Side-chain swaps in a minibinder against an Arenicella CheX-like protein

The target is a chemotaxis phosphatase CheX-like domain-containing protein from Arenicella.

Target sequence: MKDLQHITTFLDGVSRYFAHVSKDRKSLELGTPYLVRNHEQLGLDLTGAIAISGKTKGFVFFSSSRALLKYLLLSLGESEFSDQYMSDIVGEVANTISGNVRKTLGPEFHISTPKVISGHLDNDSLKPERLSYVLPLKWRGNTAQLIVSLDSIDARE

Starting minibinder, 86 residues: MDKESKFEYYMQRLKKIRDRMKKLNVSPFFYKMFDAAESYMKKYFFGGGSSDDKWEAFLNLLLAVHMLEYELDEEEKEEKEEKEKE

Computed backbone of the complex, before any changes:
């Protein structure tokens, strides 16, 4: 049987970060997830990217609008919205995913430190032949996406 | 697992999800996702599309079912915690 526990582990990591910042476990809203082929343009303004290897191979992305990141910085008490601050915080959200993977999925999932990408995701990260799940997210009216692009998604049994 | 057994497996999972949704008085989002899951199930098992169309329907069915179960588990945890705080 195909098991998607790793996808909810990634989502739980993002959800934990936002629950901590907002002190409200329900502030992060999940939209209807969907499947896409990687030939479409994916990614919003800034993305934290995590490379996955071992049991499966590919990438997990937390991608966010700049508006969401501004509200996140405001919630943390910042009044300055430099590109560096936004890059740092999107990386911190991605790092929470990495921590949750290590805790929950075990050593067969090898994960990188997060890298921050500006703009649309490139072909090095999103191979055209790979399928991706997109989980739409909304926080205080602002958009983000959790994108799961792993070889195991399209593995037929 | 053959197609008939796979159909029964997901039909039973959807029945349990529906029962849990009614018991927890969930938001309209859950019912929208459930309707999508039923649509994907029909496409995968009874649709006339290509092999790739059916495979994609199955992947979407799997995602919808798993996300519904995950969200229901979270709703049940919150209800339990609120009762224990009384």
């Amino acid at each position: 049987m195909k098991d998607l526990q790793h996808i909810t582990t990634f989502l739980d990591g993002v959800s934990r970060y936002f629950a901590h910042v907002s002190k409200d476990r329900k502030s992060l809203e999940l939209g209807t997830p969907y499947l896409v082929r990687n030939h479409e343009q994916l990614g919003l303004d800034l993305t934290g990217a995590i490379a996955i290897s071992g049991k499966t191979k590919g990438f997990v992305f937390f991608s966010s609008s700049r508006a969401l990141l501004k509200y996140l910085l405001l919630s943390l008490g910042e009044s300055e919205f430099s590109d560096q601050y936004m890059s740092d915080i999107v990386g911190e959200v991605a790092n929470t995913i990495s921590g949750n993977v290590r805790k929950t999925l075990g050593p067969e999932f090898h994960i990188s430190t997060p890298k921050v990408i500006s703009g649309h995701l490139d072909n090095d990260s999103l191979k055209p032949e790979r399928l991706s799940y997109v989980l739409p997210l909304k926080w205080r009216g602002n958009t983000a996406q959790l994108i799961v692009s792993l070889d195991s998604i399209d593995a037929r049994e | 697992m053959d197609k008939e057994s796979k159909f029964e497996y997901y039909m039973q999972r959807l029945k349990k999800i529906r029962d849990r949704m009614k018991k927890l008085n969930v938001s309209p989002f859950f019912y929208k996702m459930f309707d999508a899951a039923e649509s994907y199930m029909k496409k995968y098992f009874f649709g006339g599309g290509s092999s790739d169309d059916k495979w994609e329907a199955f992947l979407n069915l799997l995602l919808a079912v798993h996300m519904l179960e995950y969200e229901l588990d979270e709703e049940e945890k919150e209800e339990k915690e609120e009762k224990e705080k009384e």

All structures and changes in binding described here are predictions rather than measurements.

1. With F58N and Y70A on the binder, predicted binding falls far below that of the starting design. Binder Y70 lies against target T8 and L11 and hydrogen-bonds to D12, whereas binder F58 only grazes target K2. Alanine is probably too short to cover that helical surface, but the candidate cannot be placed reliably and either swap may be responsible.

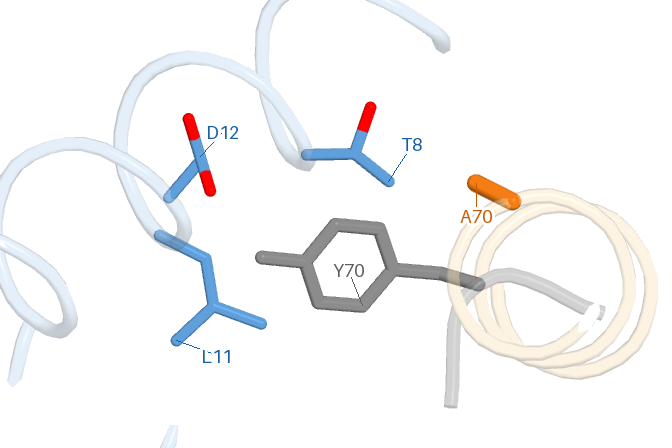
Y70A beside target T8, L11 and D12, with the old side chain gray, the new one orange and target residues blue. Only one of the repeated predictions is pictured each time, with dashes for its possible hydrogen bonds; the text follows the consensus of the predictions, so the two can differ.

2. The predicted interaction with the W55K, H66I variant suffers, and the starting design remains the running best. Binder W55 covers target D154, A155 and R156 and hydrogen-bonds to D154. Binder H66 rests on target L4 and bonds to its backbone, which an isoleucine side chain cannot do. The variant's placement is too uncertain to show what replaces these contacts.

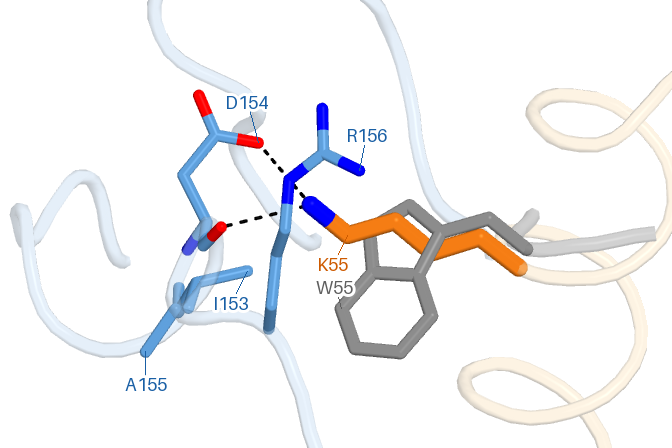
W55K with target I153, D154, A155 and R156.

3. For G48K with A64L, modelled binding is stronger than that of the running best. In the binder's third helix, L64 reaches target P33, which alanine does not, while K48, in a loop, stays clear of the target. Binder F29 and L63 gain contact with target T32 and Y34 respectively, although Y70 loses its bond to target D12. Added nonpolar contact around the proline is the likeliest explanation. Both swaps are carried forward.

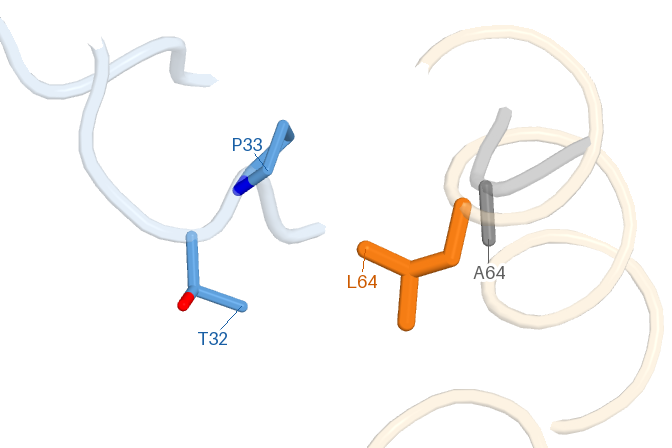
A64L with target T32 and P33.

4. Together, K32R, W55F, L62I and E81M appear detrimental to predicted binding. Binder F55 leans on target R156 but lacks the ring NH with which tryptophan bonds to D154. M81 gives up a salt bridge to target R25, and R32 loses a faint contact with target T32. The lost polar pairings may outweigh the closer fit of I62 against target M1 and L4.

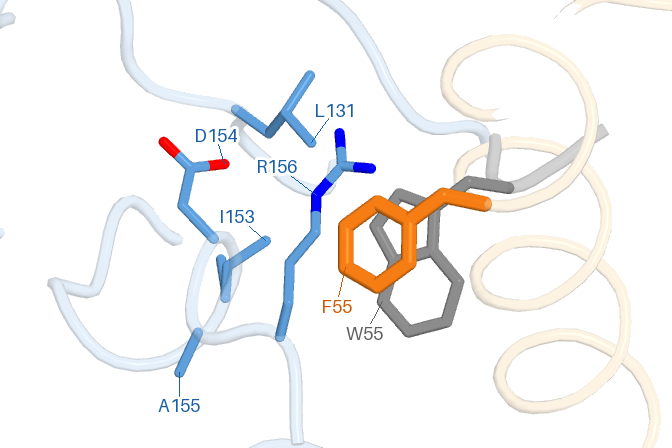
W55F with target L131 and I153 to R156.

5. F29W, K32Y, L63K and Y70R on the binder send computed binding sharply down, leaving no dependable model of the complex. In the running best, binder L63 nestles among target L4, P33, Y34 and Y133, so burying a charge there is a plausible cause. The swaps also alter the rings of F29, over target L30 to T32, and Y70, against target T8.

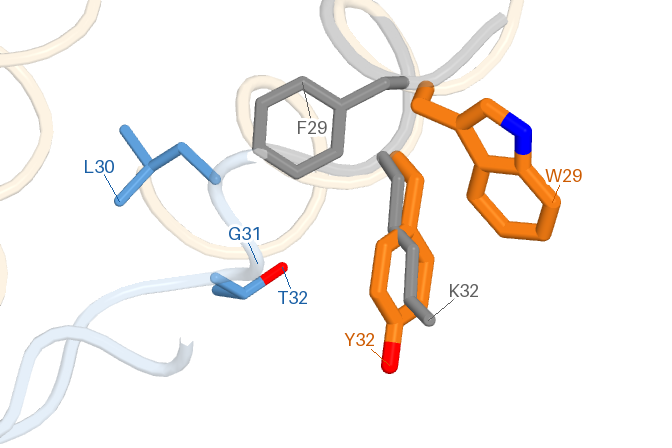
F29W and K32Y laid onto the earlier design's pose, with target L30, G31 and T32.

6. The modelled interaction suffers greatly with W55H, L63Q, L64M and H66I. Glutamine brings a polar amide to the largely nonpolar site of binder L63, and the other swaps change the residues facing target D154, P33 and L4. The same site may be at fault again, but the binder's position is unresolved and the effects cannot be separated.

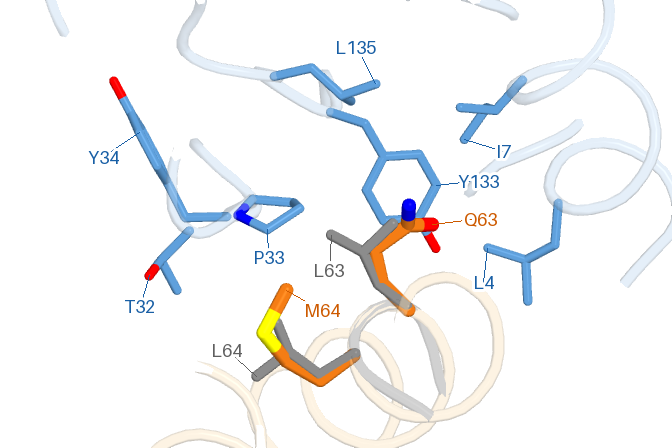
L63Q and L64M laid onto the earlier design's pose, with target residues including L4, P33, Y34 and Y133.

7. The variant carrying Q12K, E56L, Y70H and E74K is predicted to bind more strongly than the running best. Binder L56 forfeits glutamate's salt bridge to target R37, but keeps contact with L35 and R37 and extends to L131, a leucine-rich setting that should suit it. On the target helix, binder H70 hydrogen-bonds to D12 and K74 forms a salt bridge with it. Binder K12 makes no lasting contact.

Elsewhere, binder D52 bonds to target R37 through backbone and N60 meets target L35. The changes that may cost something include W55 losing its bond to target D154 and E71 coming close to the like-charged D12. No single swap can take the credit, and all four are kept.

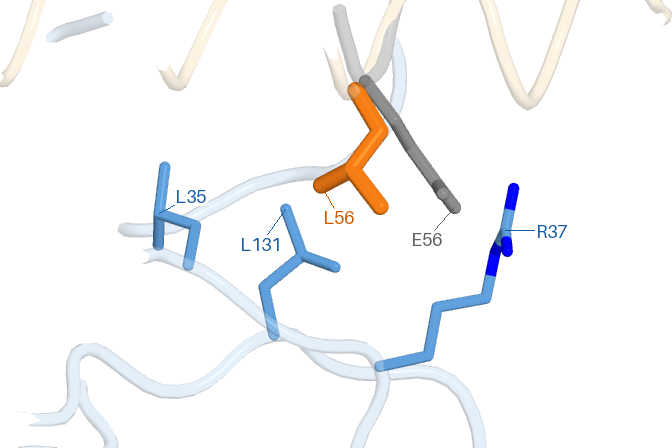
E56L with target L35, R37 and L131.

8. Y40D with L56G appears harmful to computed binding. Lacking a side chain, binder G56 only brushes target L35 and leaves R37 and L131. Binder D53 also loses its salt bridge to R37, and D40 drops tyrosine's light contact with target Y34. Glycine probably both uncovers the patch and loosens the helix, and the return of W55's bond to target D154 does not compensate.

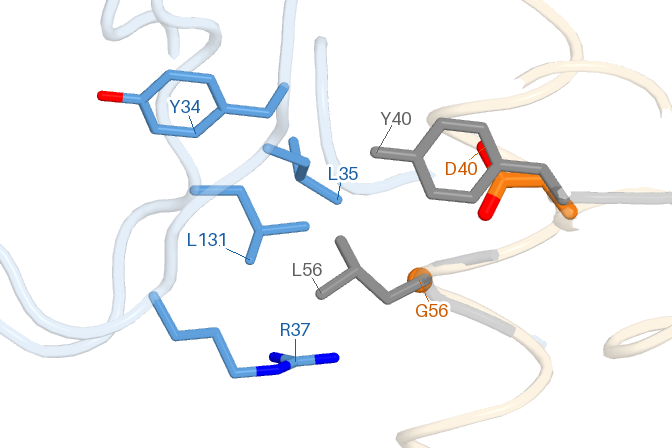
L56G and Y40D with target Y34, L35, R37 and L131.

9. With K32D and M41L on the binder, predicted binding rises, and this candidate becomes the running best. Both positions lie in the second helix. Residue 32 skims target T32 before and after, and residue 41 has no steady contact in either form. The contacts do not explain the gain.

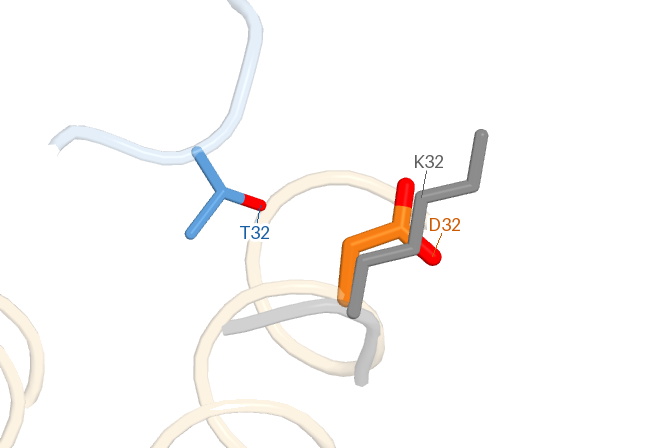
K32D with target T32.

10. The predicted interaction with the D32S, L63V variant suffers badly. Binder S32 skims target T32 just as aspartate does. V63, however, lets go of target L4, P33 and Y34, touching only L35 and Y133. Being nonpolar seems insufficient here: valine is shorter and branches close to the backbone, so it probably cannot fill leucine's space.

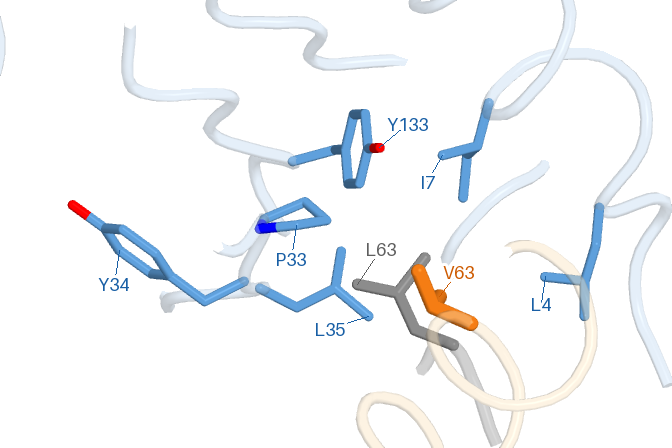
L63V with target L4, I7, P33, Y34, L35 and Y133.

11. For A36H, D53E, M67S and E71F, computed binding is weaker than that of the running best. Binder M67 lies across target T8 and L11, which the small serine scarcely reaches, and E53 fails to keep aspartate's salt bridge to target R37. These losses seem to outweigh H36 settling against target T32 and F71 removing the repulsion from target D12 while staying on L11.

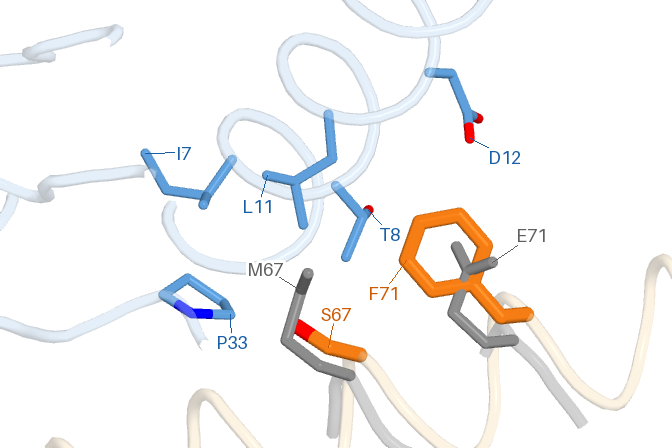
M67S and E71F with target I7, T8, L11, D12 and P33.

12. M33Q, A36V, L62M and H66N appear strongly detrimental to modelled binding. Binder Q33 abandons target P33 to hydrogen-bond with T32, N66 leaves target L4, and M67 slips off target L11. New contacts form, including V36 with target T32 and M62 with target L4, but they apparently do not make up for the disturbed packing.

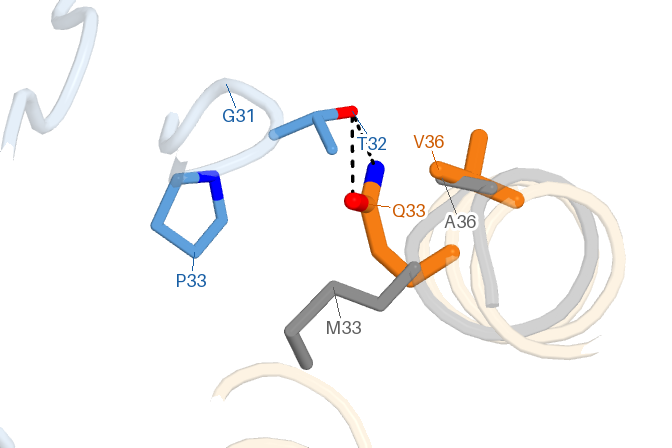
M33Q and A36V with target G31, T32 and P33.

13. F29M, L56K, L64Y and M67P on the binder lower predicted binding steeply, and no trustworthy arrangement emerges. Proline is likely to kink the third helix where M67 meets target T8 and L11. Lysine at 56 would place a positive charge beside target R37, and tyrosine at 64 could crowd target T32 and P33. Any of these might contribute.

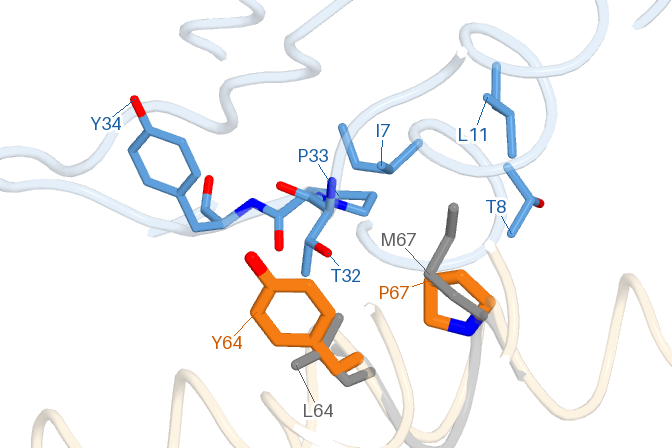
M67P and L64Y laid onto the earlier design's pose, with target residues including T8, L11, T32 and P33.

14. The computed interaction is essentially unaffected by S5E, F29E, F34Y and E71L, which are not retained. Binder residue 29 leaves target L30 and G31 and brings its new charge near the target's own E29. Meanwhile, L71 ends the repulsion from target D12, binder M33 and M67 take up contact with target L30, and H66 bonds to the backbone of target L4. Gains and losses may cancel. Binder positions 5 and 34 stay off the interface.

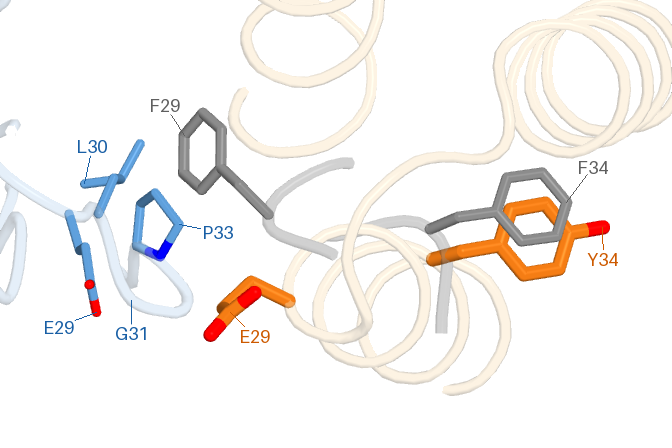
F29E and F34Y with target E29, L30, G31 and P33.

15. The L59I, H66K variant is predicted to bind far more weakly than the running best. Binder I59 sits more firmly on target L35 and L131, but L56 loses L131, perhaps displaced by its neighbour. K66 still touches target L4, though with a charged chain in place of a ring. The contacts alone do not account for so large a drop.

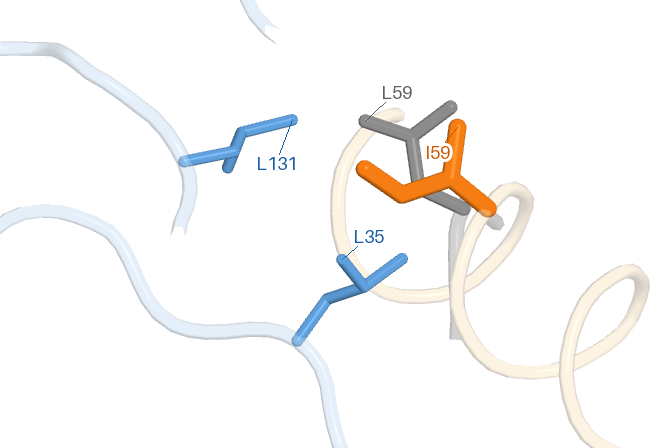
L59I with target L35 and L131.

16. G49L with L59M appears inconsequential for predicted binding, and neither is kept. Binder M59 reaches target M1 and L35, where leucine only brushes L35 and L131, and the loop residue L49 makes no steady contact. Binder L63 gains target L35 while L64 loses target T32, suggesting that packing is merely redistributed.

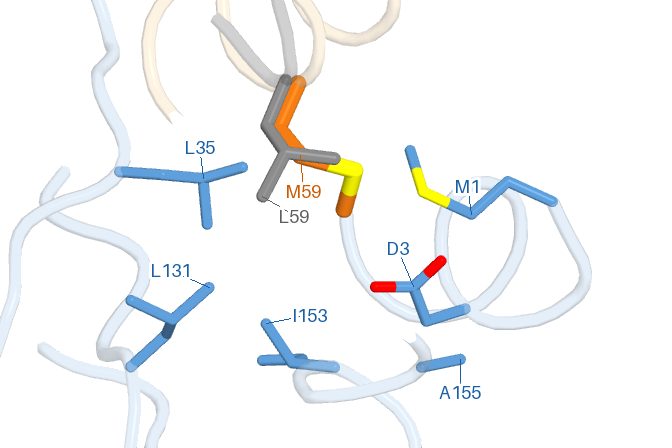
L59M with target residues including M1, L35 and L131.

17. With D53A, L63M, L64Q and E71R on the binder, modelled binding drops far below the running best. Binder A53 cannot pair with target R37, although D52 takes over the salt bridge. M63 trades target L4 for L35, and Q64 exchanges packing for a hydrogen bond to the backbone of target P33. R71 only grazes target D12 despite its complementary charge. Since binder M33 also leaves P33, poorer nonpolar cover of that proline is a reasonable suspect.

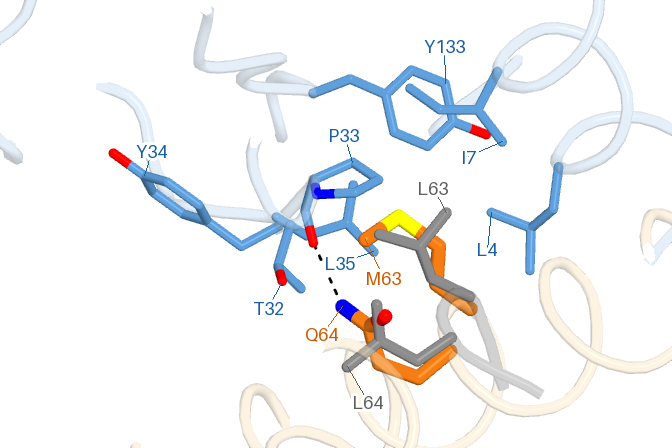
L63M and L64Q with target residues including L4, P33, Y34, L35 and Y133.

18. The predicted interaction with the F29Y, L59M variant is about unchanged, so the running best stands. Binder Y29 covers target L30 and G31 as phenylalanine does, and M59 again reaches target M1 and L35. Both positions seem to tolerate these conservative swaps.

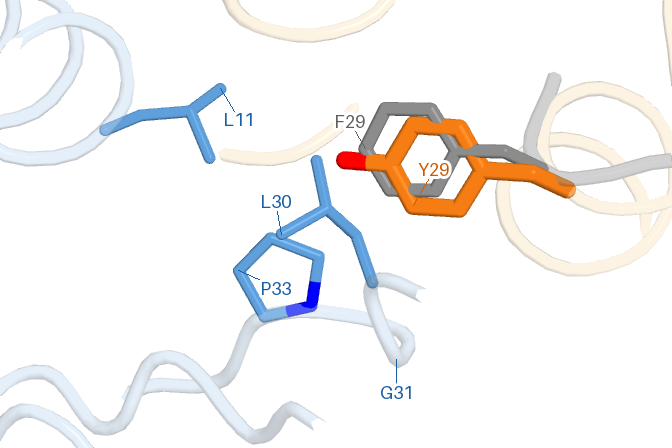
F29Y with target L11, L30, G31 and P33.

The best design overall is candidate 9, which carries Q12K, K32D, M41L, G48K, E56L, A64L, Y70H and E74K. It has a confidently modelled interface and is predicted to bind far better than the starting design.

Final sequence: MDKESKFEYYMKRLKKIRDRMKKLNVSPFFYDMFDAAESYLKKYFFGKGSSDDKWLAFLNLLLLVHMLEHELDKEEKEEKEEKEKE

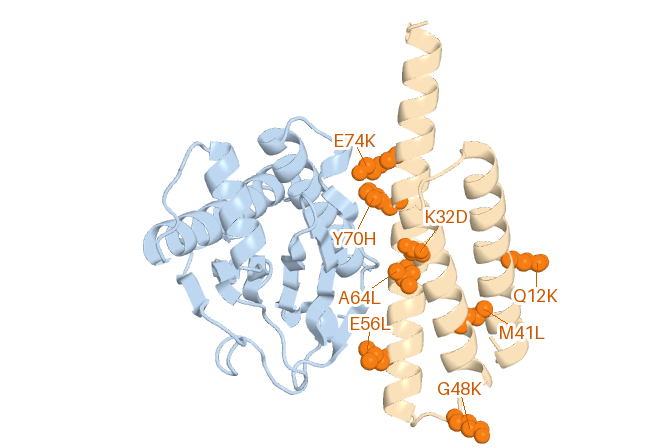
The final complex, with the target pale blue, the binder pale orange and side chains that differ from the start as orange spheres.

The predictions favor a binder whose third helix lays nonpolar side chains across the target's strands and first helix. Leucine at 63, among target L4, P33, Y34 and Y133, has the strongest case: every candidate replacing it scores far lower in predicted binding, though none changes it alone. Leucine also suits position 56, against target L35, R37 and L131, and position 64, which covers target P33 together with binder M33. Methionine at 67 supplies the reach to target T8 and L11.

Around this core, the models favor aspartate at 53 for target R37, lysine at 74 for target D12, and histidines at 66 and 70 against target L4 and T8. Positions 29 and 59 allow some variation. The changes to avoid, on these predictions, are shortening the core side chains, making them polar or charged, replacing H66, and putting glycine or proline into the binding helix. An added hydrogen bond seems poor compensation for lost packing around target P33.